# Design review: a minibinder against an Fe-S metabolism associated domain-containing protein

The site on this Fe-S metabolism associated domain-containing protein posed a mixed chemical problem. Its largely helical surface set phenylalanines and leucines, which favor burial, among aspartates and glutamates, which are costly to remove from water without a polar partner.

Target sequence: MTRAAEDIVADFQFLEGSDRLQLLLEFSEALPELDERYGNHPELLERVEECQSPVFIAVDGTAAKIVLHFSAPRESPTTRGFASILFTALSSHSADEILQLSDDFPTELGLDHIITPLRVRGMRGMLARIKRKTAELVAKDA

Starting minibinder: SDRLEFFNLLEKNIDKVLEEKKGLVTKEDIKELKEALKELEKKVDELGDDKMEELVEEVENKKSYEEILKIGAHYLPVMAVVMVHQIVARIANR

Backbone model:
């Protein structure tokens, strides 16, 4: 697990119930906006179909330094918050580090106790798609 | 003032950890901690006087930085609180 991911897990584990939700919402506000180039190149984005909200991702960079890009609506702040957490934990890290992150990462943050099961499944889907895109990027460059 | 008392209580309990780990604390640790505490201070300055009084009353008898910060997360922006916790916890676990 990346140092950034370890820190985020520790932060959530330090907190209880409603404070965890508040931290998630604070992450939502912190999500970087998409780079301008994706406005001109929407074909580079993949929609996360597992999310009910229109969430889009892109994965670029190299196997040694993966760069993650997210678009998530402000009207879906918990989903947007999780995207922000993944950006913070995983962007600028190696493909191997990203692929090693547990599929249970949302439950390690305790999110399954504060949001609906449908949203947790969407969050798992988001992570799974990032891992697949990362693996595809590495395979293409091989 | 209540704002000053909050920081005196918090820093007193952080200093216990810093003294226990004195040989393991780096200049970078101190710099990060000072920056995190300055950001937390900005949020404390924004908290209303009634809420500040409530916060101090809840923390005045606590004996650890963790207890103080956990209560602080109910009153203050959570990211500012956990940033201080993160730094001190890393030192404490060395």
């Amino acid at each position: 697990m990346t140092r950034a991911a370890e820190d985020i897990v520790a932060d959530f584990q330090f907190l209880e119930g409603s404070d965890r939700l508040q931290l998630l919402l604070e992450f939502s506000e912190a999500l970087p906006e998409l780079d301008e180039r994706y406005g001109n190149h929407p074909e580079l984005l993949e929609r996360v179909e597992e999310c009910q909200s229109p969430v889009f991702i892109a994965v670029d960079g190299t196997a040694a330094k993966i760069v993650l890009h997210f678009s998530a609506p402000r009207e879906s702040p918990t989903t947007r918050g999780f995207a922000s957490i993944l950006f913070t934990a995983l962007s600028s890290h190696s493909a191997d580090e990203i692929l090693q992150l547990s599929d249970d990462f949302p439950t390690e943050l305790g999110l399954d106790h504060i949001i609906t099961p449908l949203r947790v499944r969407g969050m798992r889907g988001m992570l799974a798609r990032i891992k697949r895109k990362t693996a595809e990027l590495v395979a293409k460059d091989a | 003032s209540d704002r000053l008392e909050f920081f005196n209580l918090l820093e007193k309990n952080i200093d216990k950890v810093l003294e226990e780990k004195k040989g393991l604390v780096t200049k970078e640790d101190i710099k990060e901690l000072k920056e995190a505490l300055k950001e937390l201070e900005k949020k404390v300055d924004e908290l209303g006087d009634d809420k500040m009084e409530e916060l101090v009353e809840e923390v005045e008898n606590k004996k650890s930085y963790e207890e103080i910060l956990k209560i602080g997360a109910h009153y203050l922006p959570v990211m500012a609180v956990v940033m201080v916790h993160q730094i001190v916890a890393r030192i404490a676990n060395r």

Binder helices 4 and 5 formed the starting interface, gathering around target F14 and reaching from target D7 to F27. Each mutant was made from the baseline, the best design up to that point, and compared with it. All structures and outcomes came from computation, with nothing measured experimentally. Residues belong to the binder unless marked as the target's.

## E66Q/A73L/R90L

On helix 4, E66 rested against target F14 and A73 grazed target L15 and D19, while R90 on helix 5 just reached target D7. Replacing all three was predicted to diminish binding greatly, and the mutant could not be placed reliably on the target. Position 73 may have lacked room for a larger side chain, although its effect was not isolated.

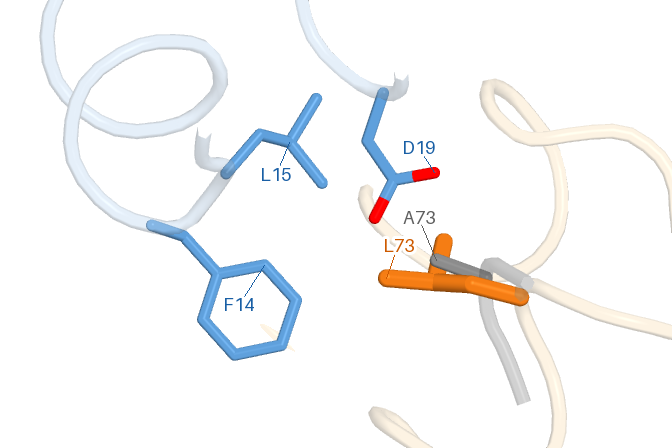
A73L near target F14, L15 and D19, with the old side chain in gray, the new one in orange and target residues in blue. The close-ups each come from a single predicted structure, whose polar contacts are dashed; the text goes by what most predictions agree on, which may be fewer bonds.

## E60K/E66R

This mutant reversed the charges of E60, which had no lasting target contact from helix 3, and E66, which lay against target F14. Predicted binding was essentially unchanged, so the baseline stayed. R66 still met target F14, V82 joined it there, and K70 gained a salt bridge to target E16, but the added contacts brought no net benefit.

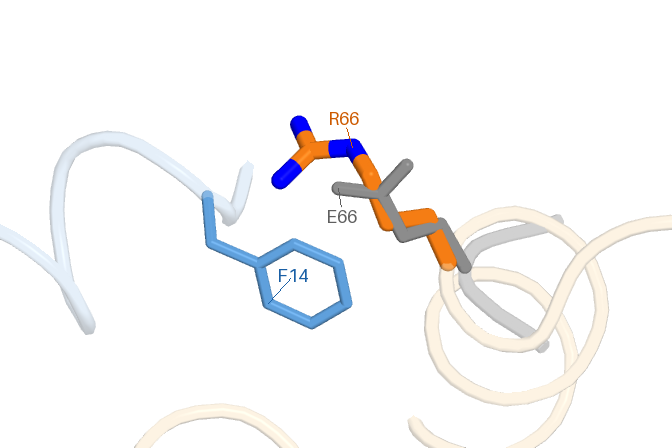
E66R beside target F14.

## R3K/M79R/Q86R

Binder R3 lay outside the interface on helix 1. On helix 5, M79 nestled against target L23, E26 and F27, with a backbone hydrogen bond to that glutamate, and Q86 touched target D7 and hydrogen-bonded to target D11. By the model, the mutant was about as likely to bind as the baseline, and it was not kept.

R79 preserved the methionine's contacts, while R86 formed salt bridges with both target aspartates. A gain at one position may have offset a loss at another.

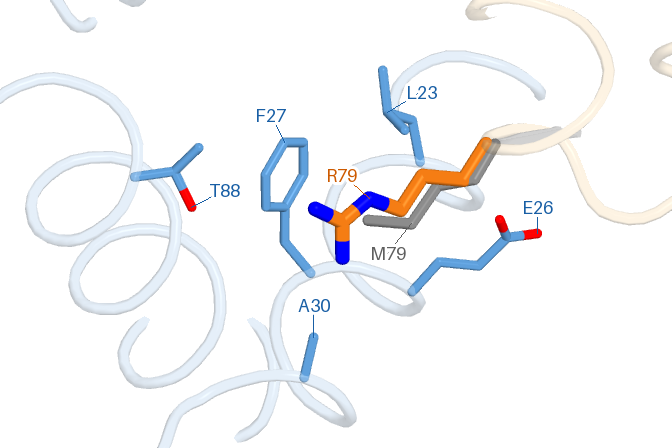
M79R among target L23, E26, F27, A30 and T88.

## K70L/A73Y

Both substitutions fell on helix 4, where K70 leaned on target F14 and A73 lightly brushed target L15 and D19. The model made this mutant far less likely to bind and gave it no dependable bound arrangement. Enlarging A73 had again accompanied a large loss, suggesting crowding, though removing a lysine near an acidic surface could also have contributed.

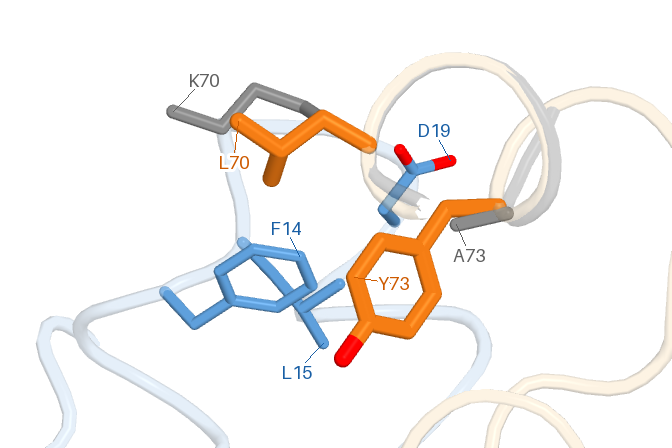
K70L/A73Y laid onto the earlier design's pose, near target F14, L15 and D19.

## M79K

Lysine alone replaced the methionine that sat against target L23, E26 and F27. A steep drop in binding was predicted, and the binder's placement became uncertain. The likely cost was holding a compact charge against the target's leucine and phenylalanine. Arginine, with its flat group and more dispersed charge, may have been better tolerated earlier, or Q86R may have masked its cost.

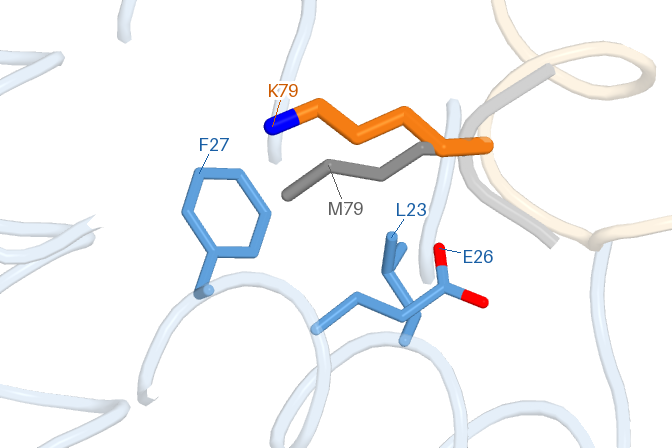
M79K beside target L23, E26 and F27.

## M79K/A89Y

The same substitution of M79, at target L23, E26 and F27, was paired with tyrosine at A89, a helix 5 residue without a stable target partner. This mutant too was much less likely to bind, by the model. No trustworthy complex emerged, so the tyrosine evidently could not make up for the lysine.

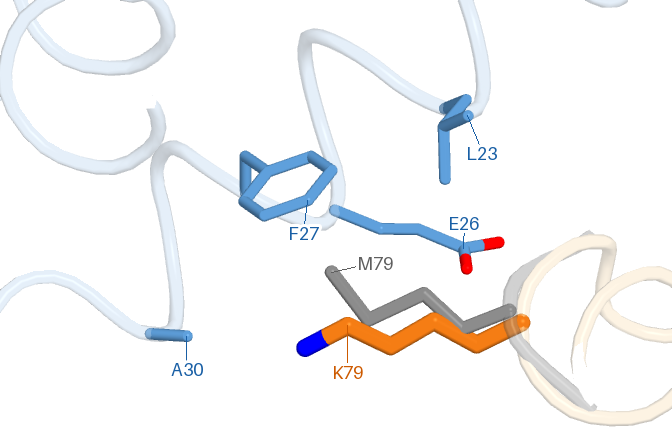
M79K with target L23, E26, F27 and A30.

## Q86R

Q86, which touched target D7 and hydrogen-bonded to target D11, was changed on its own. The substitution was predicted to boost binding, and this mutant became the baseline.

R86 stayed against target D7 and formed salt bridges with both D7 and D11. These target aspartates lay about a helical turn apart, a spacing that probably suited arginine's broad, positive end. The result also suggested that R3K/M79R had cancelled this benefit earlier, most plausibly through position 79 at the interface.

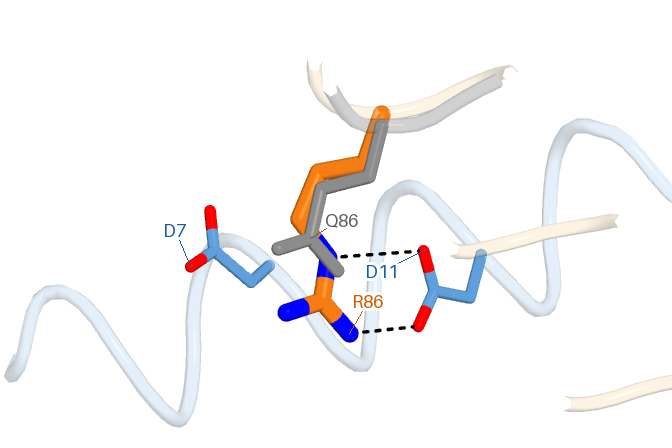
Q86R with target D7 and D11.

## H74R/M79F/R86H

Three interface residues changed together: H74, hydrogen-bonded to target D19 from helix 4; M79, against target L23, E26 and F27; and R86, paired with target D7 and D11. The combination was predicted to diminish binding and was set aside.

R74 scarcely reached target D19, and H86 had a hydrogen bond to target D11 in place of the salt bridges, while F79 retained the methionine's contacts. Weaker polar pairing at positions 74 and 86 may have outweighed new salt bridges from E32 to target R3 and from R90 to target D7. The phenylalanine's own effect remained unknown.

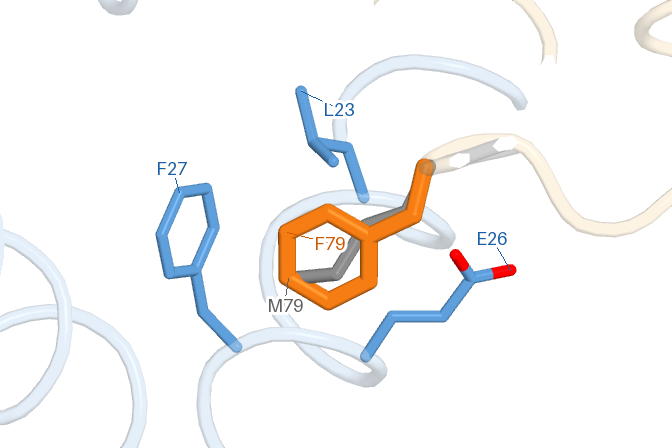
M79F against target L23, E26 and F27.

## P77D/H85M

P77, in the loop before helix 5, skimmed target E26, and H85 on that helix rested on target F14. With both replaced, the binder was far less likely to bind in the model.

M85 still met target F14, but D77 put a negative charge near target E26, and the backbone hydrogen bond between V78 and that glutamate disappeared. Repulsion or the loss of proline's rigidity may have unsettled the loop, although a cost from H85M could not be excluded.

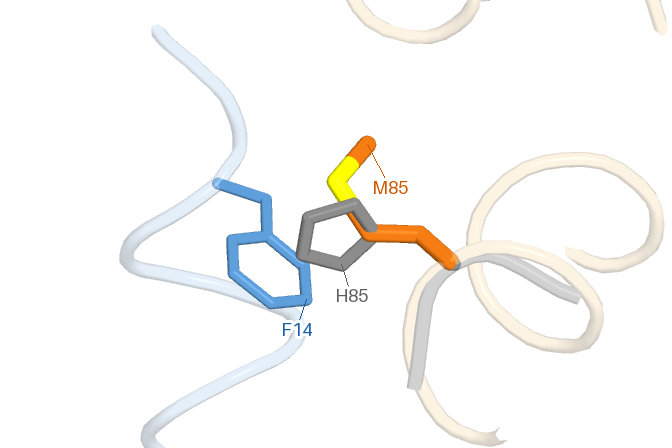
H85M next to target F14.

## R90K

In the baseline, R90 on helix 5 sat near the like charge of target R3. Exchanging it for lysine left predicted binding about level, and the baseline was retained. K90 formed a salt bridge with target D7 but remained close to target R3, so the new attraction may have counted for little amid the continuing repulsion.

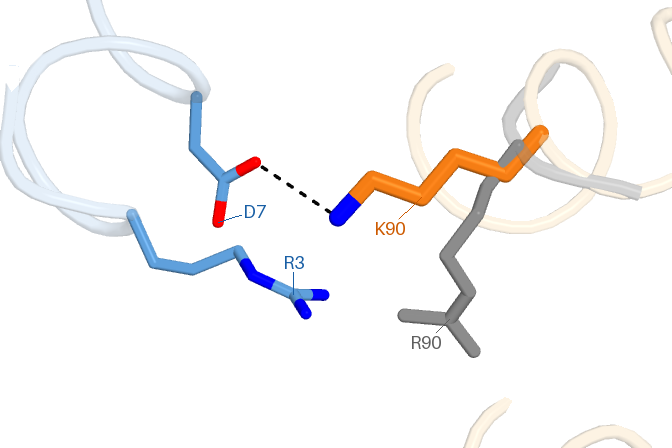
R90K near target R3 and D7.

## E66K/M79K/N93K

Lysines replaced E66, now only grazing target F14; M79, seated on target L23, E26 and F27; and N93, free of regular contact near the end of helix 5. Together they were predicted to diminish binding sharply.

K66 lay against target F14 and K79 kept the methionine's partners, so the contacts alone did not explain the loss. It did agree with the other M79K mutants, supporting the inference that lysine could reach this patch but was chemically ill suited to it.

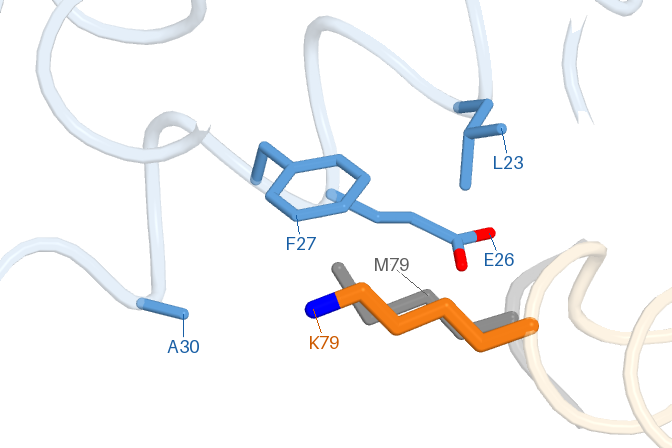
M79K amid target L23, E26, F27 and A30.

## N93K

This mutant isolated the substitution at N93, which had no persistent partner on the target. The model found it neither more nor less likely to bind, and it was not carried forward. K93 also stayed out of contact, pointing to the other substitutions as the source of the preceding loss.

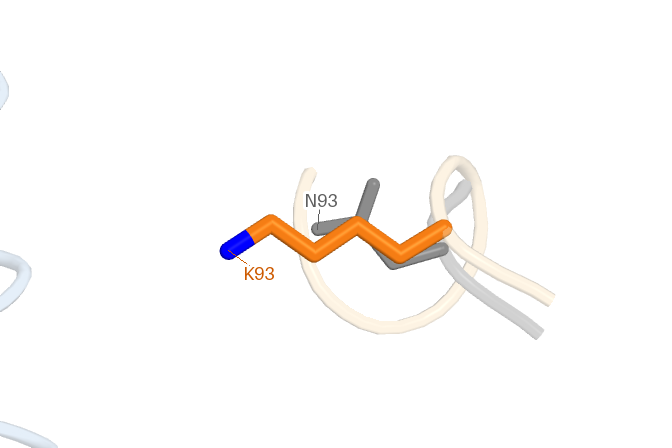
N93K, with no target residue close enough to be drawn.

## E66K/L69A/V82I

On helix 4, E66 brushed target F14 and L69 pressed against it, while V82 on helix 5 met target D11 and L15. Binding was predicted to fall greatly with the three substitutions.

A69 hardly reached target F14, although K66 and I82 both contacted the ring and I82 kept the valine's partners. Losing leucine's nonpolar cover was a plausible cause, but crowding by the larger I82 or an effect of K66 remained possible.

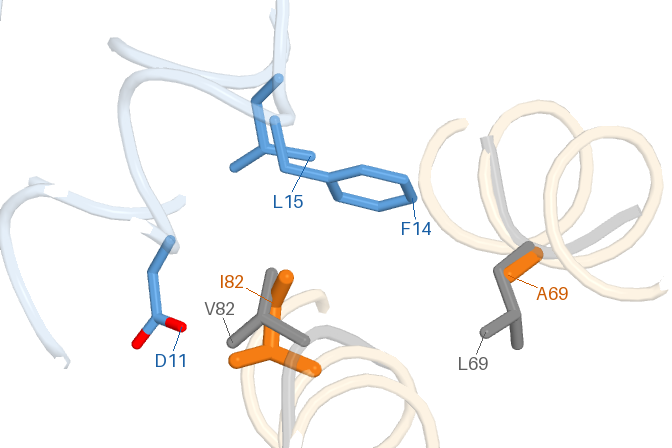
V82I and L69A around target D11, F14 and L15.

## E11K/E46K

Binder E11 on helix 1 and E46 on helix 2 had no sustained contact with the target. Reversing both charges made the mutant more likely to bind, by the model, and it became the baseline, with Q86R retained.

Neither lysine gained a lasting partner, so contacts did not account for the improvement. A less negative binder may have suited the acidic target, though added positive charge had made no difference in E60K/E66R or N93K.

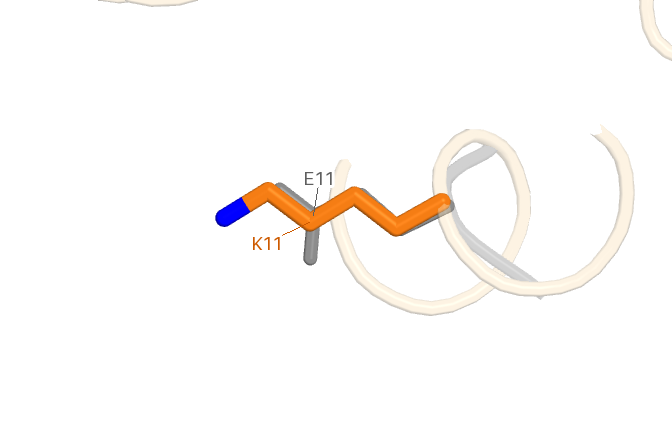
E11K, with no target residue near enough to show.

## E57K/A89Y/R90K

E57 on helix 3 and A89 on helix 5 lacked stable target contacts, and R90 still lay near target R3. Substituting all three was predicted to boost binding, and the set was carried forward.

K90 again bridged to target D7 while staying near target R3, and neither K57 nor Y89 engaged the target consistently. Because R90K alone had been neutral on an earlier baseline, that bridge did not readily explain the gain, and no single substitution could be credited.

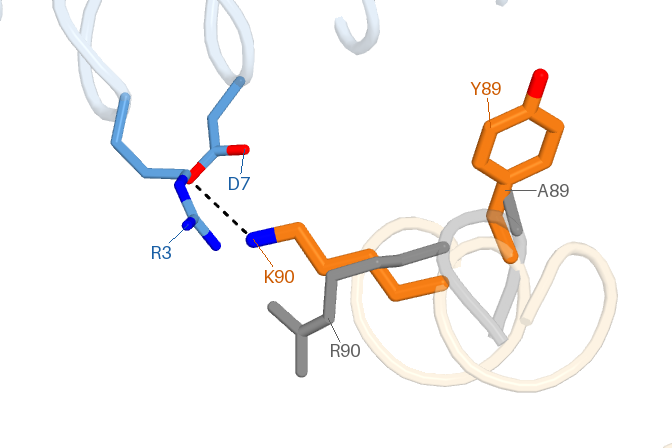
R90K and A89Y with target R3 and D7.

## L69F/P77I

L69 lay against target F14, and the loop residue P77 made only glancing contact with target E26. By the model, the double mutant was far less likely to bind, leaving the baseline in place.

F69 still met target F14 and I77 settled against target E26, so the contacts showed no obvious defect. The aromatic ring may have fitted less well than leucine, or the loop may have needed proline's constrained backbone.

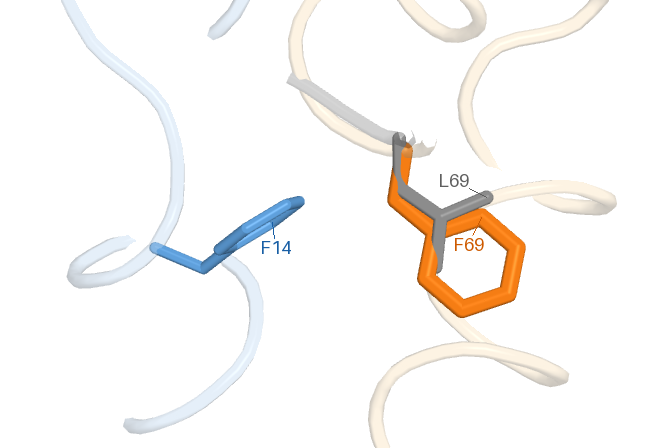
L69F beside target F14.

## The final design and what the target favored

The best design carried E11K/E46K/E57K/Q86R/A89Y/R90K. It had a confidently predicted interface and was, by the model, far more likely to bind than the starting minibinder.

Final sequence: SDRLEFFNLLKKNIDKVLEEKKGLVTKEDIKELKEALKELEKKVDKLGDDKMEELVKEVENKKSYEEILKIGAHYLPVMAVVMVHRIVYKIANR

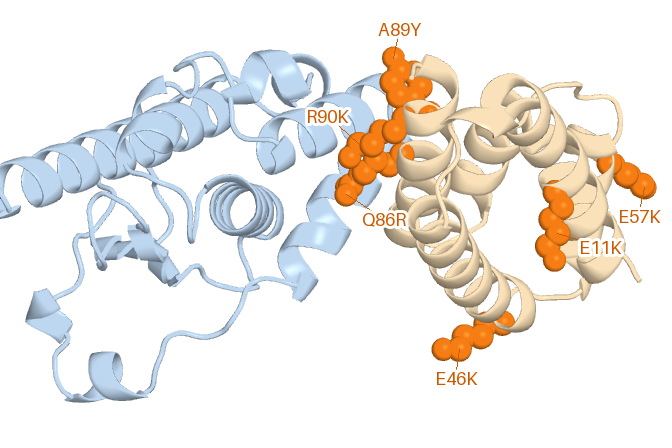
The final complex, with the target in pale blue, the binder in pale orange and side chains that differ from the start as orange spheres.

The predictions favored a largely nonpolar center. L69, K70, V82 and H85 surrounded target F14, V78 covered target L15, Q22 and L23, and M79 lay on target L23, E26 and F27. Both V78 and M79 made backbone hydrogen bonds to target E26. The preference for methionine over lysine at 79 was isolated, whereas the case for leucine at 69, valine at 82 and histidine at 85 rested on combined substitutions, and V78 was never varied.

Around that center, the favored design gave the target's acids positive or hydrogen-bonding partners. Arginine at 86, spanning target D7 and D11, was the only gain traced to one substitution. K70 paired with target E16, H74 with target D19 and K90 with target D7. Swapping glutamate for lysine outside the interface accompanied further gains, though not consistently.

The predictions argued most clearly against lysine at 79. Less directly, they discouraged bulk at 73, a smaller or larger residue at 69, and replacing P77, whether with isoleucine or with an acid facing target E26.